# Nanobody mutations against a Capnocytophaga DUF1016 protein

The target is a DUF1016 N-terminal domain-containing protein from Capnocytophaga.

Target sequence: MKKEVTLQESLITDLRTLINEARNKVALIVNTEITLLYWHIGKRINEEVLGNQRAEYGKQIVSTLSTQLTKEYGRGFELRNLRRMMQFAELFPDFQIVAPLARQLSWSLNSPHEPSCTSNYRK

Starting nanobody, numbered sequentially along the chain: QVQLVESGGGLVQAGGSLRLSCAASGFIDSIIGMYWYRQAPGKEREWVAAISRSGSDTRYADSVKGRFTISRDNAKNTVYLQMNSLKPEDTAVYYCNVRLWDDNDELEDYWGQGTQVTVSA

Predicted structure:
């Protein structure tokens, strides 16, 4: 019957829309929170390195954090990634500026040569 | 590599002022912070002040807060230490230090040769 087939197709289309919109919202929220987390991590490490009274400890703070955070939280806290977080926070030192930008930024932990540094500062 | 040239040291009476300069040259694109340290005879080198690359964050040792001001001129890659209300206890060799990222994603420090500051009573 045409009505049963039509209702079934519109129902599936409506459900796809609901599912995809919810998944997209979750993905955006997760990306935003990860971006802000990494900004806060970078900011806090920058403050620690800047305020460290012994130069010897300043040299090793980042490598020590990389080892400990990787052990506790797994992948994503390699030296290069911590460096990128620190550089991100230095580029945008004012939270009022970075918070609205976090929705628009994409953070890639698997491509240390990629994100905003490469695409934004070429030339 | 990185070269640091300090200047501005000298002899001054207590209560006086001096301005130290440290010009950084060479491969400086990866600097994260610039620092002043000092070392009195027979004592360990101690941190005095720090400024971030952007200039947005400055830090001071408690013994110099309110008397010393760190600043930088981004166009010249030069950091300054304005020292006011100097005390005999401030007598030391003052060292400029630059902290930067090396090619292995590790932090490295470069030091100047130091400039003598002597504060007479």
């Amino acid at each position: 019957m045409k009505k049963e087939v039509t209702l079934q197709e519109s129902l599936i289309t409506d459900l796809r829309t609901l599912i995809n919109e919810a998944r997209n919202k979750v993905a955006l929220i997760v990306n935003t929170e990860i971006t802000l987390l990494y900004w806060h991590i970078g900011k806090r490490i920058n403050e620690e390195v800047l305020g460290n009274q012994r130069a010897e400890y300043g040299k090793q703070i980042v490598s020590t954090l990389s080892t400990q955070l990787t052990k506790e939280y797994g992948r994503g806290f390699e030296l290069r990634n911590l460096r990128r977080m620190m550089q991100f926070a230095e580029l945008f030192p004012d939270f009022q500026i970075v918070a609205p930008l976090a929705r628009q930024l994409s953070w890639s932990l698997n491509s240390p040569h990629e994100p905003s540094c490469t695409s934004n500062y070429r030339k | 590599q990185v070269q640091l040239v300090e200047s501005g040291g000298g002899l001054v009476q207590a209560g006086g002022s001096l301005r130290l300069s440290c010009a950084a040259s060479g491969f400086i694109d990866s600097i994260i912070g610039m620092y002043w340290y000092r070392q009195a005879p027979g004592k360990e080198r101690e941190w005095v002040a720090a400024i971030s690359r952007s200039g947005s964050d400055t830090r001071y040792a408690d013994s110099v807060k309110g008397r010393f001001t760190i600043s930088r001129d981004n166009a010249k890659n030069t950091v300054y230490l304005q020292m006011n209300s100097l005390k005999p206890e401030d007598t030391a060799v003052y060292y400029c230090n630059v902290r930067l990222w090396d090619d292995n994603d590790e932090l490295e420090d470069y030091w100047g040769q130091g400039t003598q500051v002597t504060v007479s009573a």

All structures and binding effects described here are computed predictions, not measurements.

## 1. D105L

Swapping in D105L is predicted to leave the nanobody a much weaker binder. In the starting design, CDR3 residue D105 lies against target L79 and forms salt bridges with target R80 and R83. The mutant has no reliably modelled binding mode. Leucine is similar in size but uncharged, which suggests that this basic patch needs an acidic partner.

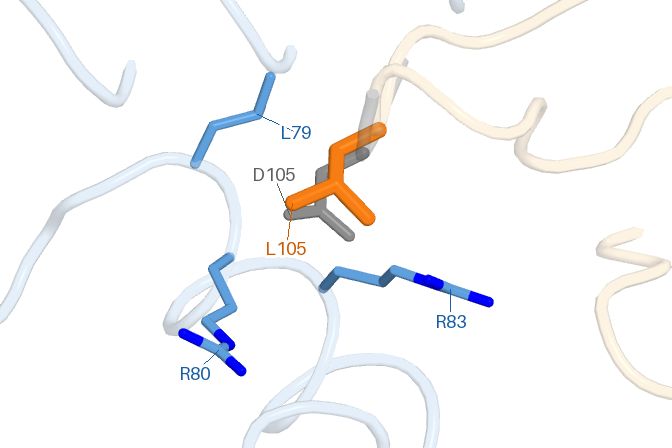
D105L beside target L79, R80 and R83, with the old side chain gray, the new one orange and target residues blue. Throughout, dashed lines are the polar contacts of just the one model drawn; only those that persist from model to model count as bonds in the text.

## 2. R53K/W101Q

Predicted affinity after R53K/W101Q stands far below that of the best design so far, still the starting sequence. R53 in CDR2 rests on target E90, and W101 in CDR3 covers target V62, R83 and M86. The mutant cannot be placed with confidence. Lysine keeps the charge while glutamine gives up a broad aromatic surface, so W101Q is the likelier cause, though neither mutation is tested alone.

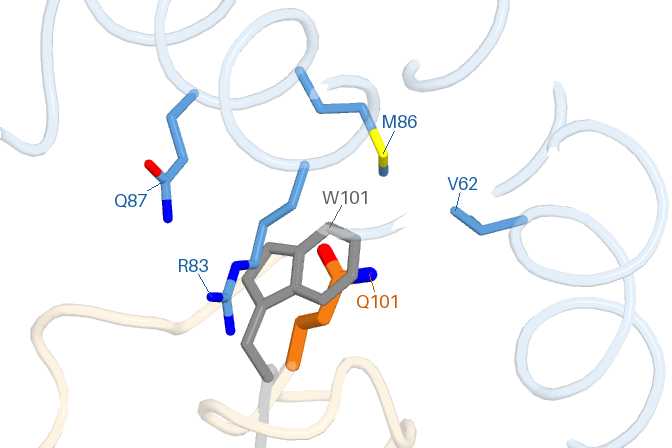
W101Q with target V62, R83, M86 and Q87.

## 3. I51F/D57A

The likely effect of I51F/D57A, both in CDR2, is that binding gets neither stronger nor weaker. Binder position 51 only grazes target L50 with either side chain. Alanine at 57 removes a negative charge near target E47, but also most of the packing on L50. These effects may cancel, and the pair is not kept.

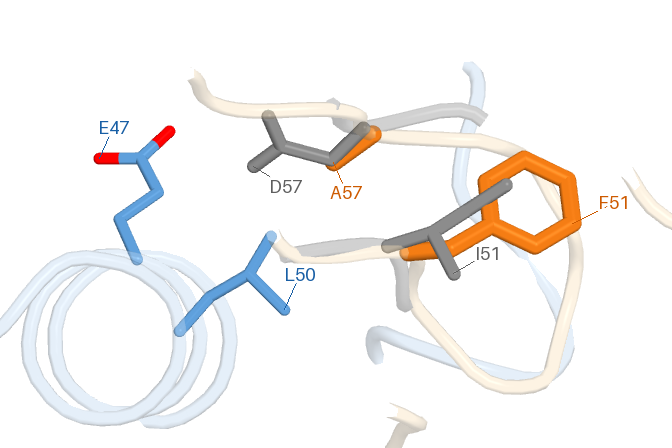
I51F and D57A near target E47 and L50.

## 4. A50G/L107G

For the nanobody in complex with the target, A50G/L107G is predicted to reduce affinity sharply. A50 in CDR2 sits against target L50, and L107 in CDR3 against target V49. With glycine at both, no dependable complex emerges. Lost nonpolar contact and a more flexible backbone could each contribute, and the two positions cannot be separated.

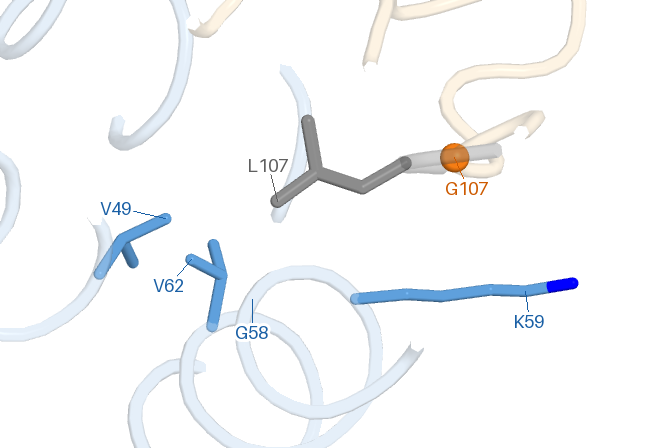
L107G with target V49, G58, K59 and V62.

## 5. S30R/I32L

Following S30R/I32L in CDR1, predicted binding is enhanced, and this mutant becomes the best design so far. Binder I32 only brushes target V49, whereas L32 lightly reaches N46 and M86 as well. R30 brings a like charge near target R83, which S30 scarcely touches, so it offers no obvious benefit.

Elsewhere, binder D109 gains a hydrogen bond to the backbone of target E56, and binder D57 is no longer close to target E47. These indirect shifts may explain the gain, but neither mutation can take sole credit.

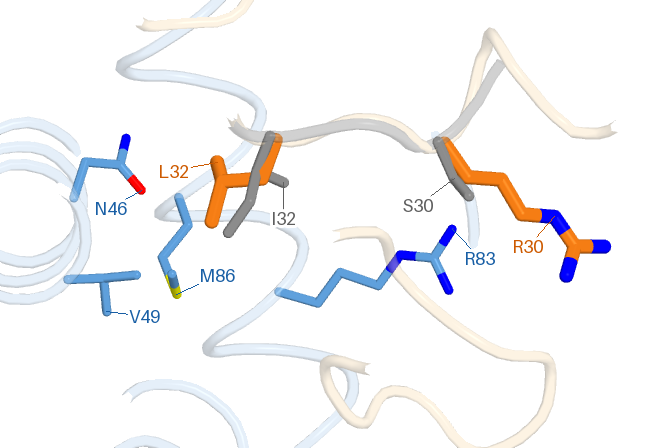
S30R and I32L with target N46, V49, R83 and M86.

## 6. Y35D/S52D

The Y35D/S52D mutant, built from the best design so far, is predicted to be much the weaker binder. Y35 in CDR1 hydrogen-bonds to the backbone of target V49 and leans on L50, while S52 in CDR2 lies at the fringe of target L50 and E90. The mutant's position on the target is uncertain. Placing carboxylates beside a leucine and a glutamate plausibly costs both desolvation and repulsion.

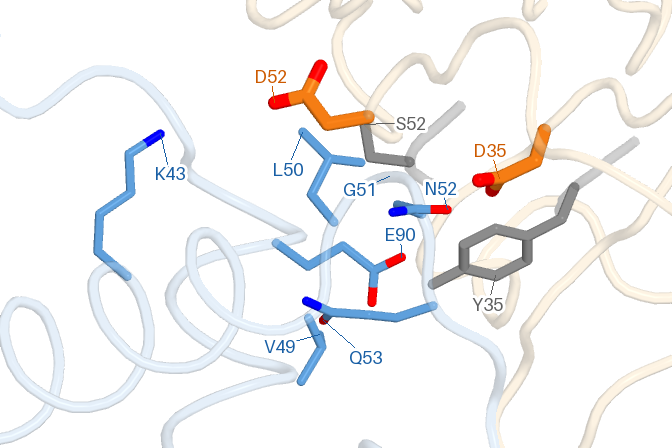
Y35D and S52D with target K43, V49, L50, G51, N52, Q53 and E90.

## 7. S56L/D57I

Swapping in S56L/D57I is expected to leave the nanobody a weaker binder. These CDR2 positions still contact target P93 and L50, respectively, so the greasier side chains find no new partners. Some hydrogen bonds form elsewhere, but binder D102 loses its backbone bond to target R83, and binder E108 its salt bridge with target K59. Disturbance of CDR3 may outweigh the gains.

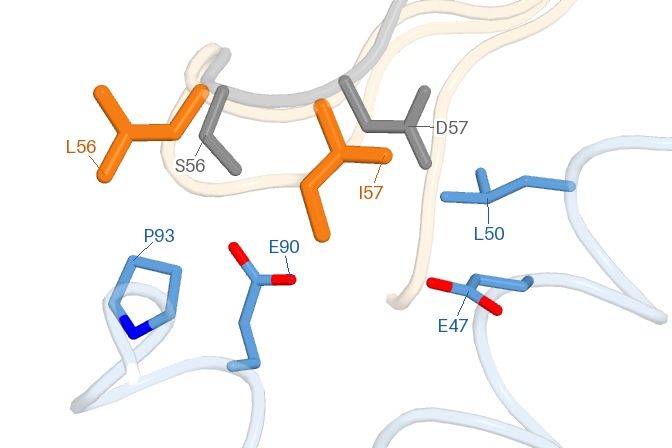
S56L and D57I with target E47, L50, E90 and P93.

## 8. S56G

Computed affinity after S56G stands below that of the best design so far. Serine at this CDR2 position rests against target P93, whereas glycine makes no lasting contact. Binder D57 also returns to the vicinity of the like-charged target E47. A side chain at 56 appears useful, perhaps both to touch the proline and to steady the loop.

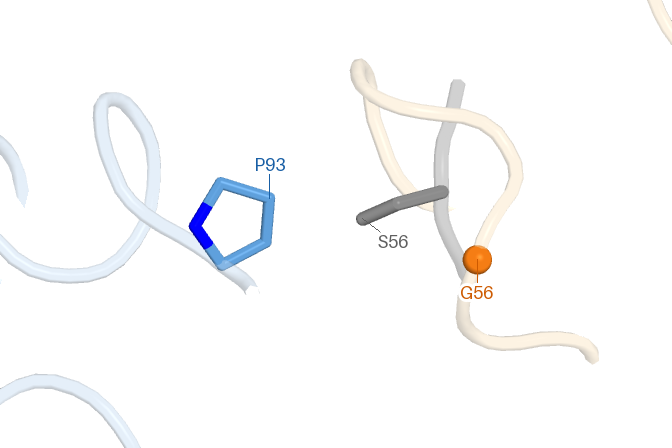
S56G beside target P93.

## 9. Y35N

The likely effect of Y35N is that binding gets stronger, and the mutation is carried forward. This CDR1 position gives up its hydrogen bond to target V49 and its packing on L50, and the asparagine only skims G51.

The compensation seems to come from neighbouring binder residues. Framework Y37 now hydrogen-bonds to the backbone of target N52, W47 meets G51, and L32 meets M86, although some CDR3 contacts lapse. A smaller, neutral residue may let the target loop settle against the framework. Loss of the tyrosine alone therefore seems unlikely to explain the Y35D/S52D result.

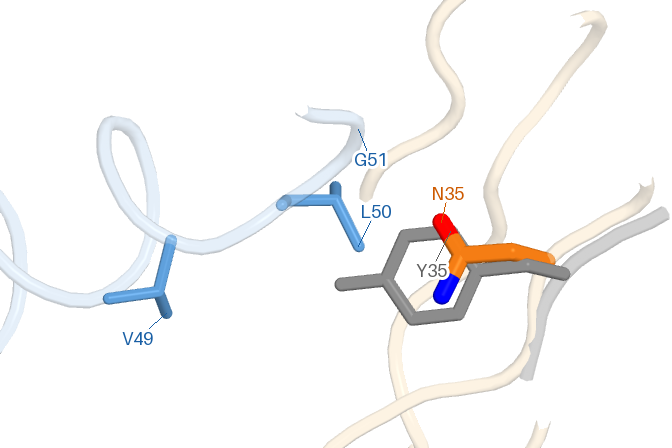
Y35N with target V49, L50 and G51.

## 10. D109N

In the modelled complex, D109N is an affinity-enhancing change, giving a new best design so far. D109 in CDR3 has only glancing contact with target A55 and K59. Asparagine packs against A55 and hydrogen-bonds to both its backbone and target E56. The amide can donate hydrogen bonds and carries no charge, which probably suits a site beside a glutamate.

Binder E106 also gains a salt bridge with target K59, and framework R45 a backbone hydrogen bond to target Q53, while binder L32 loosens its contact with V49 and M86.

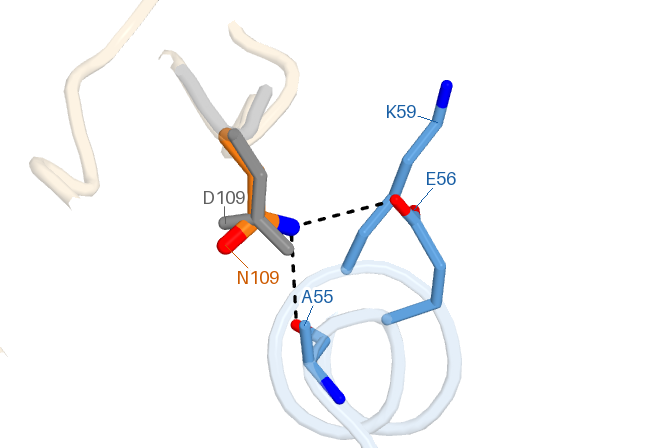
D109N with target A55, E56 and K59.

## 11. R59S

Following R59S, predicted binding is greatly reduced. R59 in CDR2 lies along target L50 and hydrogen-bonds to the backbone of target E47, while serine makes only faint contact with G51. Binder D57 also leaves L50, and its new salt bridge with target K43 evidently does not compensate. Arginine probably fits because it combines a long stem for packing with a hydrogen-bonding tip.

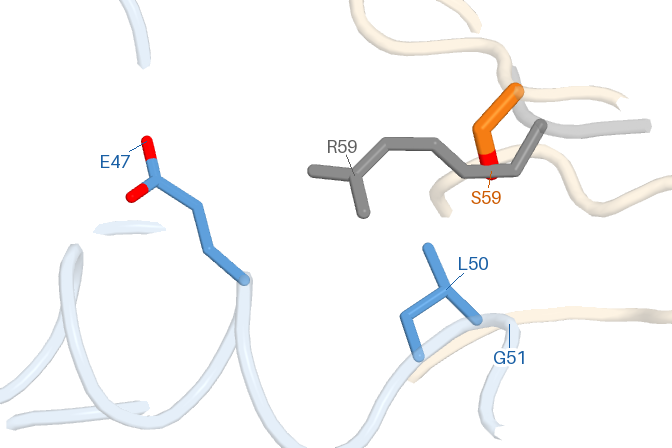
R59S with target E47, L50 and G51.

## 12. S52I/T58L

The S52I/T58L mutant, made in CDR2 of the best design so far, is the weaker binder by prediction. Binder I52 presses on target N46 and E90, where serine had only slight contact with L50 and E90. Position 58 loses its marginal touch on L50.

Binder R53 gains a salt bridge with E90, but binder R45 loses its bond to target Q53, and W101 its contact with target Q87. Nonpolar bulk against polar residues may shift the fit, though the contacts give no clear explanation.

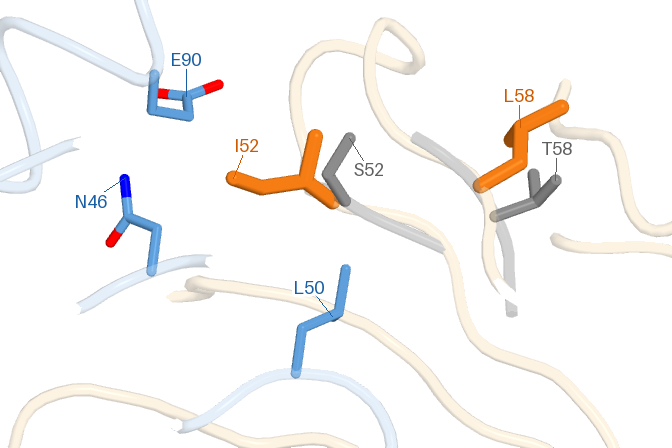
S52I and T58L with target N46, L50 and E90.

## 13. S56R

Swapping in S56R is predicted to leave the nanobody an equally good binder, and it is not retained. Arginine at this CDR2 position contacts target P93 as serine does and adds no salt bridge, while binder D57 slips off target L50. Taken with S56G, this suggests that touching P93 helps but extra length adds little.

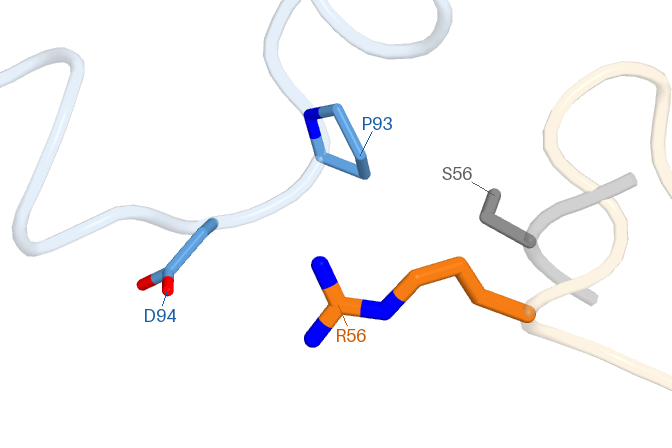
S56R near target P93 and D94.

## 14. D105Y/E108L

Predicted affinity after D105Y/E108L, both in CDR3, stands far below that of the best design so far. Binder Y105 still lies against target L79, R80 and R83, but lacks the aspartate's salt bridges and its hydrogen bond to H113. Binder L108 has no persistent contact, so the salt bridge from E108 to target K59 goes, along with its unfavorable proximity to E56. Binder N109 also loses its bond to E56.

Both mutations may contribute, but the result agrees with D105L: packing seems a poor substitute for charge here.

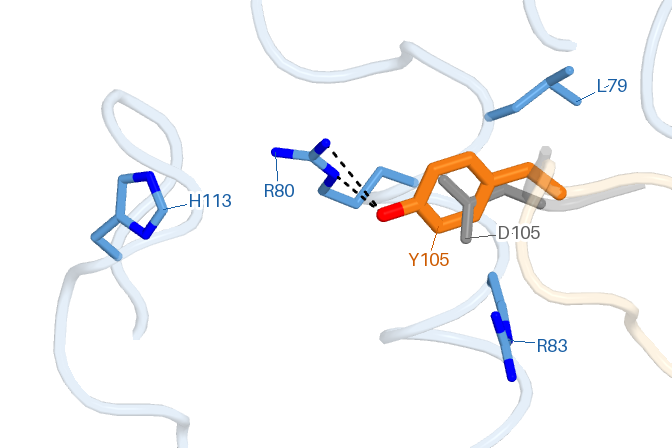
D105Y with target L79, R80, R83 and H113.

## 15. L32M

The likely effect of L32M is that binding stays about the same. L32 in CDR1 lightly touches target N46, V49, M86 and E90, whereas the more flexible methionine settles against M86, Q87 and E90. The closer contact brings no predicted benefit, for no evident reason, and leucine is kept.

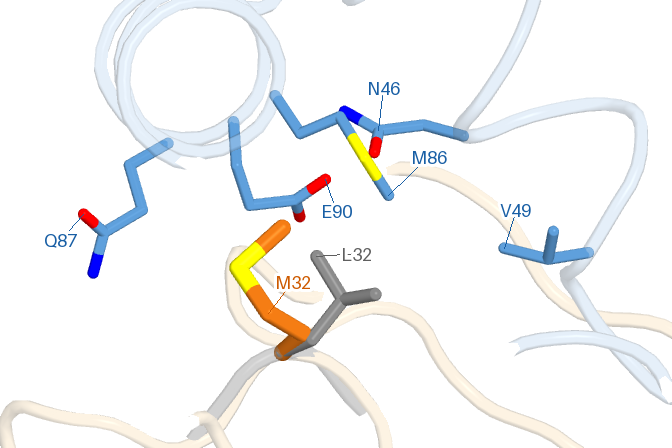
L32M with target N46, V49, M86, Q87 and E90.

## What the target favors

The best design overall is the mutant from step 10, carrying S30R/I32L/Y35N/D109N. It is predicted to bind far more strongly than the starting nanobody, with a confidently modelled interface.

Final sequence: QVQLVESGGGLVQAGGSLRLSCAASGFIDRILGMNWYRQAPGKEREWVAAISRSGSDTRYADSVKGRFTISRDNAKNTVYLQMNSLKPEDTAVYYCNVRLWDDNDELENYWGQGTQVTVSA

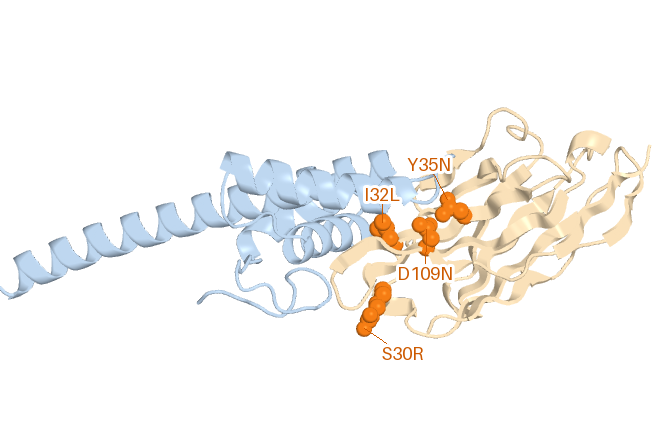
The final complex, with the target pale blue, the binder pale orange and side chains that differ from the start shown as orange spheres.

The predictions favor acidic CDR3 residues opposite the target's basic ones, above all binder D105 against the helix bearing R80 and R83. Binder E106 and E108 similarly pair with target K59. Beside target A55 and E56, however, a neutral amide at binder position 109 is preferred to an acid.

Along the target loop from L50 to A55, the predictions favor arginine at binder position 59 and a compact asparagine at 35, with framework Y37, R45 and W47 supplying hydrogen bonds. The aromatic W101, covering target V62, R83, M86 and Q87, and the nonpolar A50 and L107 also look worth preserving, though they are changed only in double mutants. In CDR2, binder R53 and S54 hold target E90, and serine at 56 is enough to meet P93.

The models argue against removing the charge at binder position 105, trimming R59 to serine, putting glycine at 56, or introducing aspartates at 35 and 52 together. None of the mutants that add hydrophobic bulk to CDR2 improves predicted binding.